# Shaping a nanobody against a MaoC-like domain-containing protein

The nanobody covers a patch of its target, a MaoC-like domain-containing protein, where a β-strand lies beside a loop that runs into a helix. All structures and binding outcomes here are computed, not measured.

Target sequence: MIAFASRYDPQDIHMNEQKEKNGPFKGIIASGLLTLGIATKLGIELRSMTENFICGVGCDDVRFLQPVYPSDMLTAHIEVVECTPHSQKNDRGFVSFSYKVKNQRGKVVLTFRLTGLHERDQSLLHA

Starting nanobody: DVQLQASGGGSVQAGGSLRLSCVASQNISRFKVMGWYRQVPGSQRERVALINDYAILYAGSVEGRFTISRDNAKNSIYLQMNNLKPEDSAVYYCRAVSYYSYWGQGTQVTVSS

Structure prediction before any mutation:
């Protein structure tokens, strides 16, 4: 947590343990940017199995709903919410995923929408 | 080799519920991903739900109605299907993925209007 914050999000709430132990969160909390990075990692294997992933194209509607602490265990709950064909390439399309990230107590700590460019289902290409 | 036995299909009326089970012949903690797919005659298999240690993914068409779960002690995954619709009628297949991909035999789900 602190190493990431020192490079990418240098704020006392992420780095200064001594100051923040008496703060509103009673300790340091993870950078929201770190939590977002962790969340995308949690779903990589599942998303790549929907269709072959090519690249990420967008991340929308990001909401940080609860503090995330160093010992928290996070689980991603993902839903495919949109599939859109590529306007110029018929062998690929865009897939949008709605994420709800929960901690070990079942609290939603982060929500966002992730859009990626994917190969279209290869079996459909043979129909 | 890995074997997957799917069960729990049947006939129900629209609005009904079914629970599918898939039992693996090996410890399911070894798989990168497990999940459920479905197929109607003349169509391609479509993903319904996927699960691993860190994430669950659902198709948009089943949002809020289906729940995938895993029980490592029983080497099983489940699909709880609520508020079933006629368009959910299909053969449901379980899948487990490690280095190779393994498929179950399938179980028929039929939803009458």
């Amino acid at each position: 947590m602190i190493a990431f914050a020192s490079r990418y999000d240098p704020q006392d709430i992420h780095m200064n343990e001594q100051k923040e132990k008496n703060g509103p969160f009673k300790g340091i909390i993870a950078s929201g940017l770190l939590t977002l990075g962790i969340a995308t990692k949690l779903g990589i294997e599942l998303r790549s199995m929907t269709e072959n992933f090519i690249c990420g194209v967008g991340c929308d509607d990001v909401r940080f709903l609860q503090p995330v602490y160093p010992s928290d265990m996070l689980t991603a709950h993902i839903e495919v919410v949109e599939c859109t064909p590529h306007s110029q390439k018929n062998d690929r399309g865009f897939v949008s995923f709605s994420y709800k990230v929960k901690n070990q107590r079942g609290k939603v700590v982060l929500t966002f929408r992730l859009t990626g460019l994917h190969e279209r289902d290869q079996s459909l290409l043979h129909a | 080799d890995v074997q997957l036995q799917a069960s729990g299909g049947g006939s129900v009326q629209a609005g009904g519920s079914l629970r599918l089970s898939c039992v693996a012949s090996q410890n399911i903690s070894r798989f990168k991903v497990m999940g459920w797919y479905r197929q109607v005659p003349g169509s391609q298999r479509e993903r319904v739900a996927l699960i691993n240690d860190y994430a669950i993914l659902y198709a948009g068409s089943v949002e809020g109605r289906f729940t995938i779960s895993r029980d490592n002690a029983k080497n099983s995954i489940y699909l709880q299907m609520n508020n079933l619709k006629p368009e959910d009628s299909a053969v449901y297949y379980c899948r487990a993925v490690s280095y190779y991909s393994y498929w179950g035999q399938g179980t028929q789900v039929t939803v009458s209007s």

Numbering is sequential along each chain, not by an antibody scheme. Substitutions are always in the binder, and each candidate is compared with the best design so far, called the reference.

## 1. V33A and Y54N

Should we worry that V33A and Y54N might wreck binding?

Result: No, they are predicted to enhance it, and both are kept. In CDR1, the smaller alanine gives up target E45 and L46 but still touches M49. In CDR2, asparagine preserves tyrosine's contact with target L42 and its backbone hydrogen bond to A76. The ring seems dispensable, though these contacts do not explain the gain.

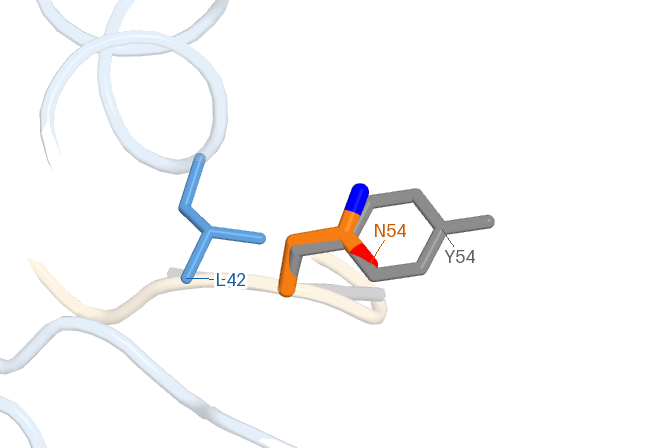
Y54N beside target L42, with the old side chain gray, the new one orange and the target blue. Dashes in these pictures mark polar contacts in a single prediction; a bond that most other predictions lack is treated as absent in the text.

## 2. L50E and Y99K

Does the candidate with L50E and Y99K bind worse than the reference?

Result: No, it is predicted to bind better and becomes the reference. In CDR2, leucine lies against target L46 and M49. Glutamate still reaches target L46, and hydrogen-bonds to the R47 and S48 backbone and the S48 side chain. Satisfying these polar groups plausibly helps. CDR3 position 99 makes no lasting contact either way, but its effect is not isolated.

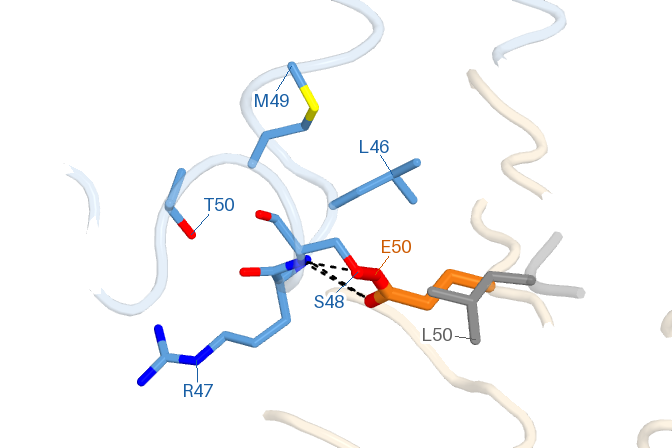
L50E with target L46 through T50.

## 3. K32H and I51W

How do K32H and I51W change affinity for the target?

Result: Predicted affinity falls sharply. Binder K32 and I51 only graze target E45 and L46, respectively, yet the candidate cannot be placed reliably. Bulky tryptophan might disturb CDR2, but that is a guess.

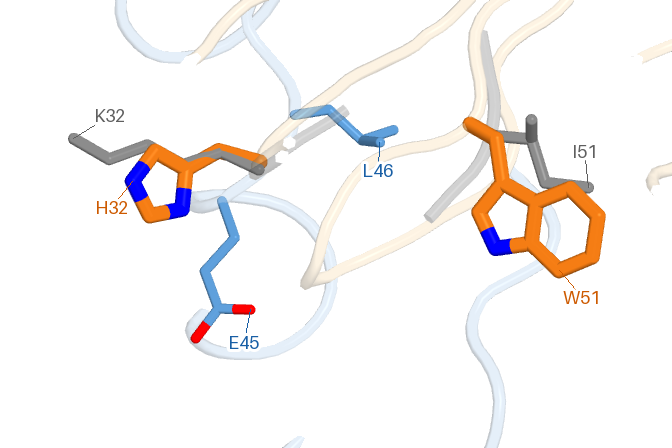
K32H and I51W laid onto the earlier pose, near target E45 and L46.

## 4. Y58I and V97A

Could Y58I and V97A spoil binding?

Result: No, modelled binding improves, and both carry forward. Isoleucine in CDR2 retains the backbone bonds to target I78 and V80 and adds contact with E79. Its β-branched shape may suit this strand pairing. In CDR3, alanine touches target R47 just as valine does.

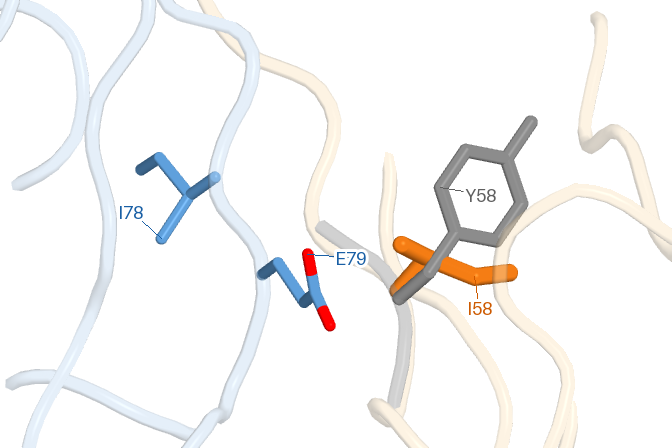
Y58I beside target I78 and E79.

## 5. K32R and N54S

Is binding weaker with K32R and N54S?

Result: No, the predictions are comparable, so the reference stays. Arginine adds a salt bridge to the existing contact with target E45. Serine keeps asparagine's contacts and gains a hydrogen bond to the target L42 backbone. Extra polar bonds need not bring a net gain, perhaps because they replace bonds to water.

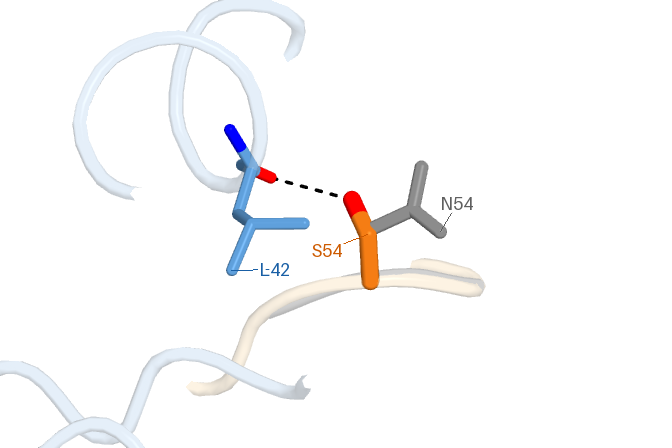
N54S next to target L42.

## 6. L57D and I58N

What do L57D and I58N do to affinity?

Result: They are expected to lower it greatly, and no dependable complex emerges. In the reference, CDR2's L57 nestles among target L46, S48, I78, V80 and F97, while binder I58 touches target E79. Burying aspartate's charge in leucine's mostly hydrophobic pocket is probably costly.

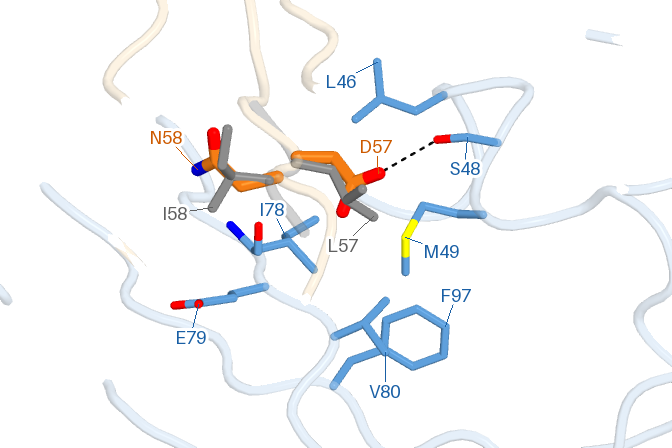
L57D and I58N among target residues including L46, I78, E79, V80 and F97.

## 7. L57Q and A97S

Are L57Q and A97S cause for concern?

Result: Yes, binding is predicted to worsen severely. Glutamine touches target S48 and I78 but loses L46, V80 and F97, while serine keeps the contact with target R47. Even an uncharged polar side chain seems a poor replacement for leucine.

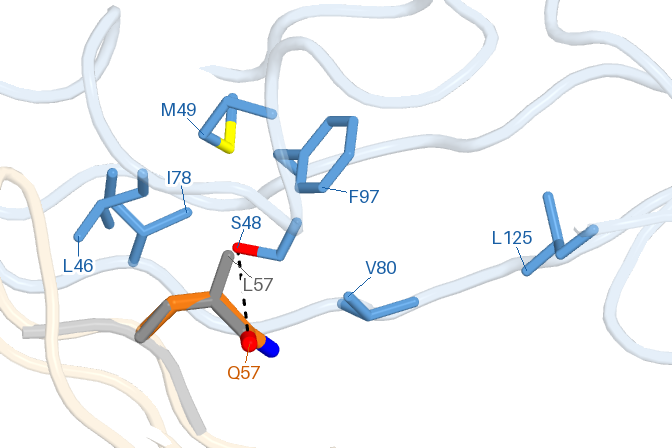
L57Q with nearby target residues, including L46, S48, I78, V80 and F97.

## 8. N52R and R95Q

Does the candidate with N52R and R95Q fall behind the reference?

Result: Yes, far behind in predicted binding. CDR2 position 52 leaves target L46 to hydrogen-bond with the E45 backbone. In CDR3, glutamine loses arginine's salt bridge to target E51 and only brushes target R47. Binder K32 and A33 also lose contacts, and either substitution could be responsible.

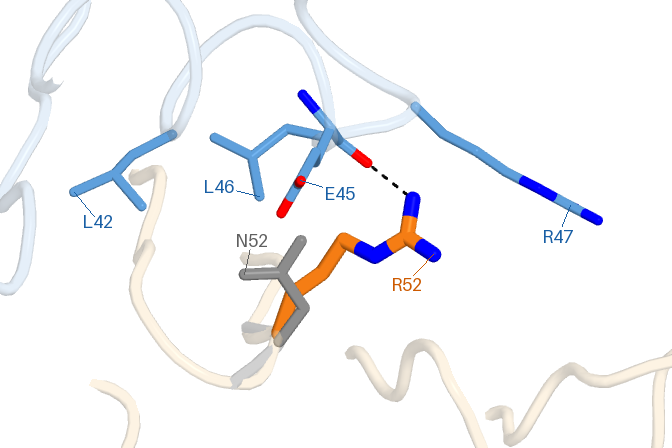
N52R near target L42, E45, L46 and R47.

## 9. N52V and R95F

How does affinity respond to N52V and R95F?

Result: Computed affinity drops steeply. Valine keeps contact with target L46 and adds E45, but phenylalanine cannot form the salt bridge to target E51 and scarcely reaches target R47. Binder A33 again separates from target L46. The two effects cannot be untangled.

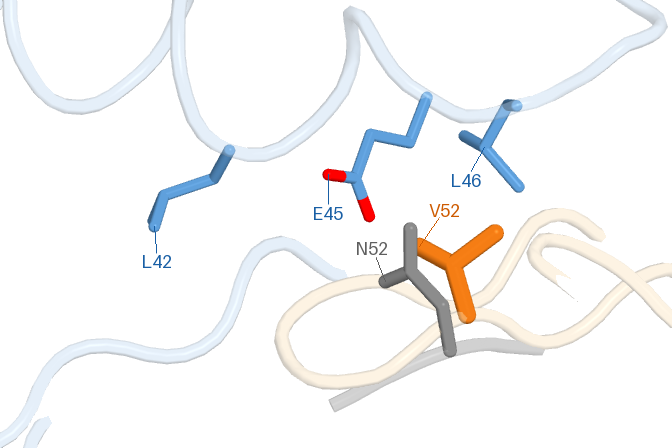
N52V near target L42, E45 and L46.

## 10. N52R and A59S

Might N52R and A59S damage binding?

Result: Yes, a large loss is predicted. Arginine merely skims target E45 and L46, where asparagine rests against L46. Serine, like alanine, hardly touches target V80. Since binder R95 is intact this time, suspicion falls on replacing N52.

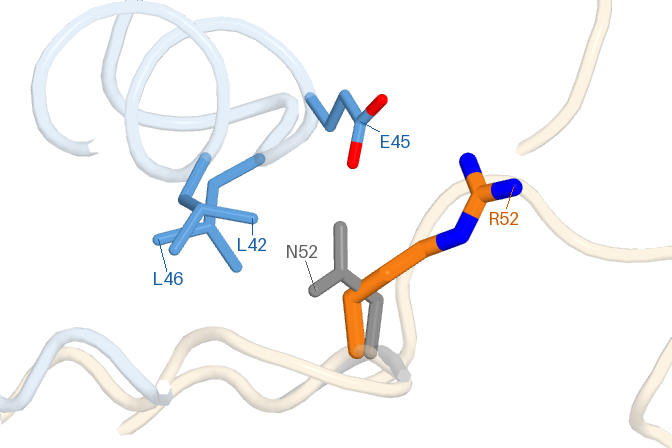
N52R alongside target L42, E45 and L46.

## 11. N52D and A55M

Is the candidate with N52D and A55M a poorer binder than the reference?

Result: Yes, it is predicted to be much poorer, with no reliable placement. Both original CDR2 residues touch target L46. Aspartate might be repelled by target E45, and methionine might crowd the space that alanine fits.

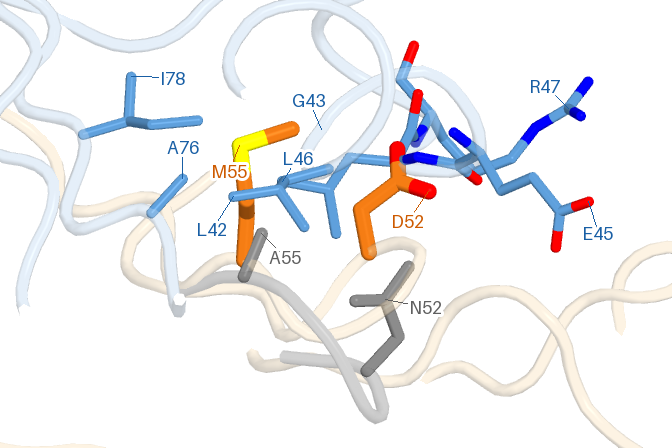
A55M and N52D laid onto the earlier pose, with target residues including E45, L46 and A76.

## 12. I56L and R95E

Which way do I56L and R95E move affinity?

Result: Predicted affinity is about unchanged, and neither is kept. Leucine in CDR2 preserves the backbone bonds to target A76 and I78 and adds contact with H77. Glutamate trades the salt bridge with target E51 for one with target R47, while binder K32 and A33 lose contacts. Arginine therefore seems replaceable at position 95.

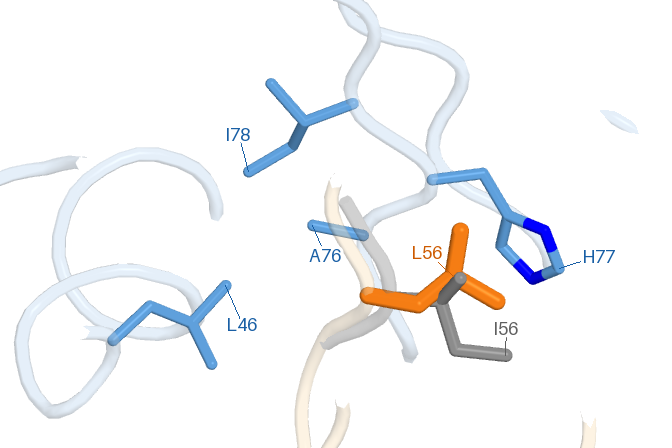
I56L beside target L46, A76, H77 and I78.

## 13. A55V and L57A

Should we fear for binding with A55V and L57A?

Result: Yes, it is expected to weaken drastically, and the bound arrangement becomes uncertain. Alanine is probably too short to fill leucine's pocket around target I78, V80 and F97. Valine may also crowd target L46, which binder A55 already touches.

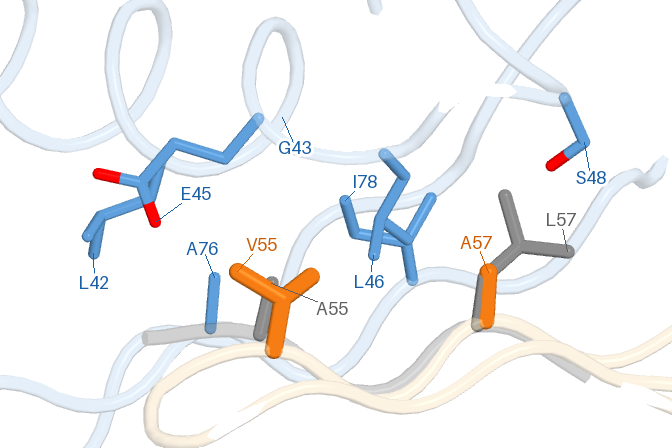
A55V and L57A with target residues including L46, S48, A76 and I78.

## 14. N54S and S101E

Do N54S and S101E leave binding worse than in the reference?

Result: No, predicted binding is better, and both are adopted. Serine keeps the contacts with target L42 and A76 and hydrogen-bonds to the G43 backbone. CDR3 position 101, previously without a stable contact, now brings a negative charge just within reach of target R47. Because N54S gives no gain alongside K32R, the benefit may depend on its partner.

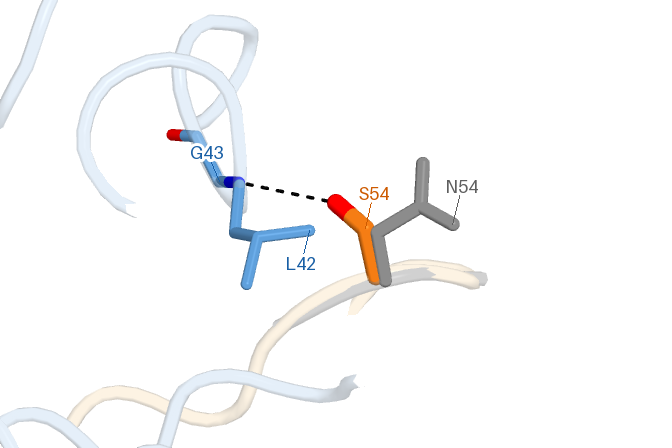
N54S beside target L42 and G43.

## 15. S54I and L57F

What happens to affinity with S54I and L57F?

Result: Modelled affinity plunges, and no convincing complex forms. Isoleucine lacks the hydroxyl that bonds to target G43. Phenylalanine is hydrophobic but may be too large or rigid for the pocket that leucine occupies.

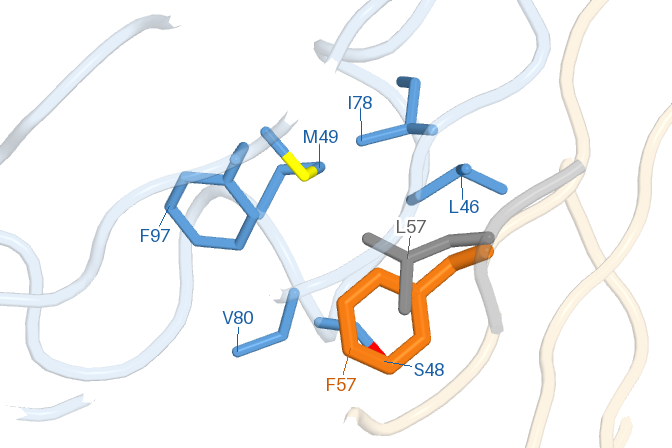
L57F among target L46, S48, M49, I78, V80 and F97.

## 16. S54N and I56L

Do S54N and I56L put binding at risk?

Result: Yes, it is predicted to be far weaker. Backbone pairing survives and leucine adds contact with target H77, but the bond to target G43 disappears and binder L57 loses target L46. Both new residues are tolerated in earlier candidates, so context seems to matter.

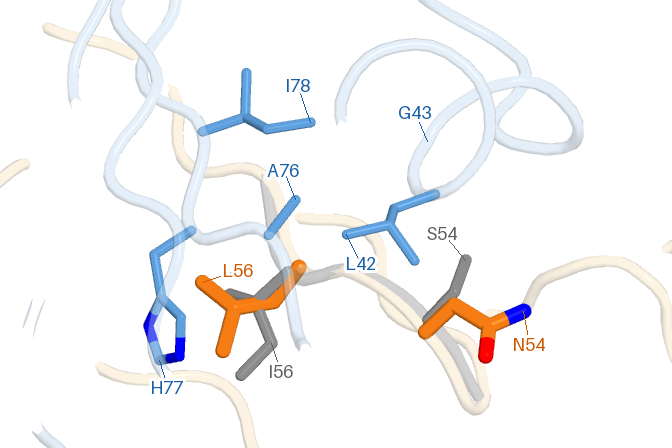
S54N and I56L with target L42, G43, A76, H77 and I78.

## 17. K32W and S54G

Is the candidate with K32W and S54G weaker than the reference?

Result: Yes, computed binding is much weaker. Position 32 shifts from target E45 to target R47. Glycine keeps the backbone bond to target A76 but loses L42 and G43, and its flexibility may loosen CDR2.

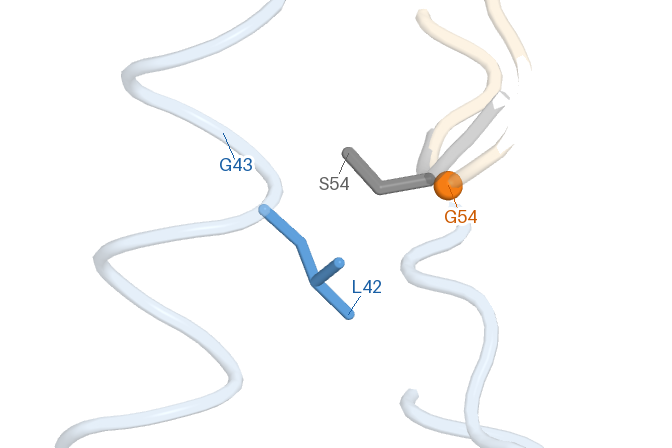
S54G near target L42 and G43.

## 18. A33I and E101D

How do A33I and E101D affect affinity?

Result: They are predicted to reduce it greatly. Isoleucine reaches target R47 as well as L46, and aspartate turns a glancing contact with target R47 into a salt bridge. However, binder K32 and Y37 lose contacts, and binder R47 loses its hydrogen bond to target S48. Local gains may come at the expense of the surrounding fit.

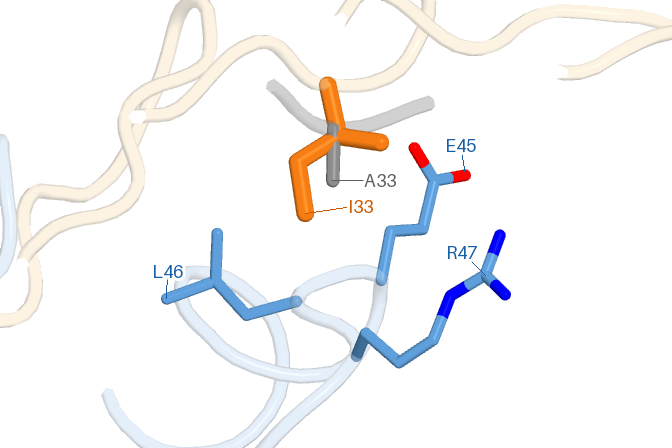
A33I beside target E45, L46 and R47.

## What this target wants

Candidate 14 is the best overall, with far better predicted binding than the start and a confidently modelled interface. It carries V33A, L50E, Y54S, Y58I, V97A, Y99K and S101E.

Final sequence: DVQLQASGGGSVQAGGSLRLSCVASQNISRFKAMGWYRQVPGSQRERVAEINDSAILIAGSVEGRFTISRDNAKNSIYLQMNNLKPEDSAVYYCRAASKYEYWGQGTQVTVSS

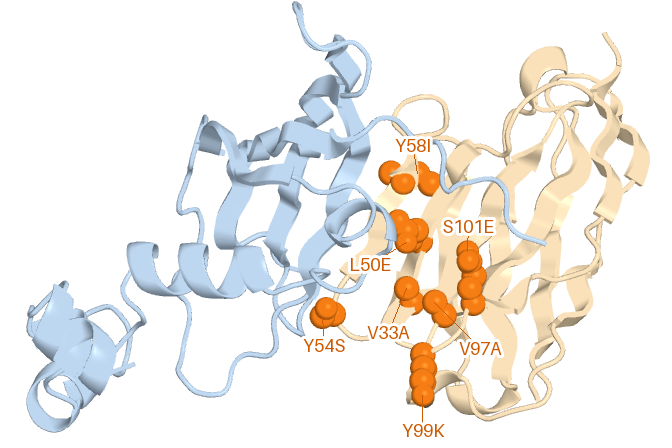
The final complex, with the target pale blue, the binder pale orange and side chains that differ from the start as orange spheres.

The predictions favor an interface built on CDR2. The backbone at binder positions 54, 56, 58 and 60 pairs with target A76, I78 and V80, while binder L57 fills the neighboring hydrophobic pocket. Binder E50 supplies hydrogen bonds to target R47 and S48, and the small hydroxyl side chain of binder S54 reaches target G43. Asparagine is favored at binder position 52, and alanine at 33 and 55.

Above all, the predictions argue against replacing binder L57: candidates with charged, polar, smaller or aromatic residues there all fare much worse. They also discourage replacing N52, enlarging A33 or A55, and putting a ring at position 32. Since every substitution comes paired with another, these preferences remain inferences.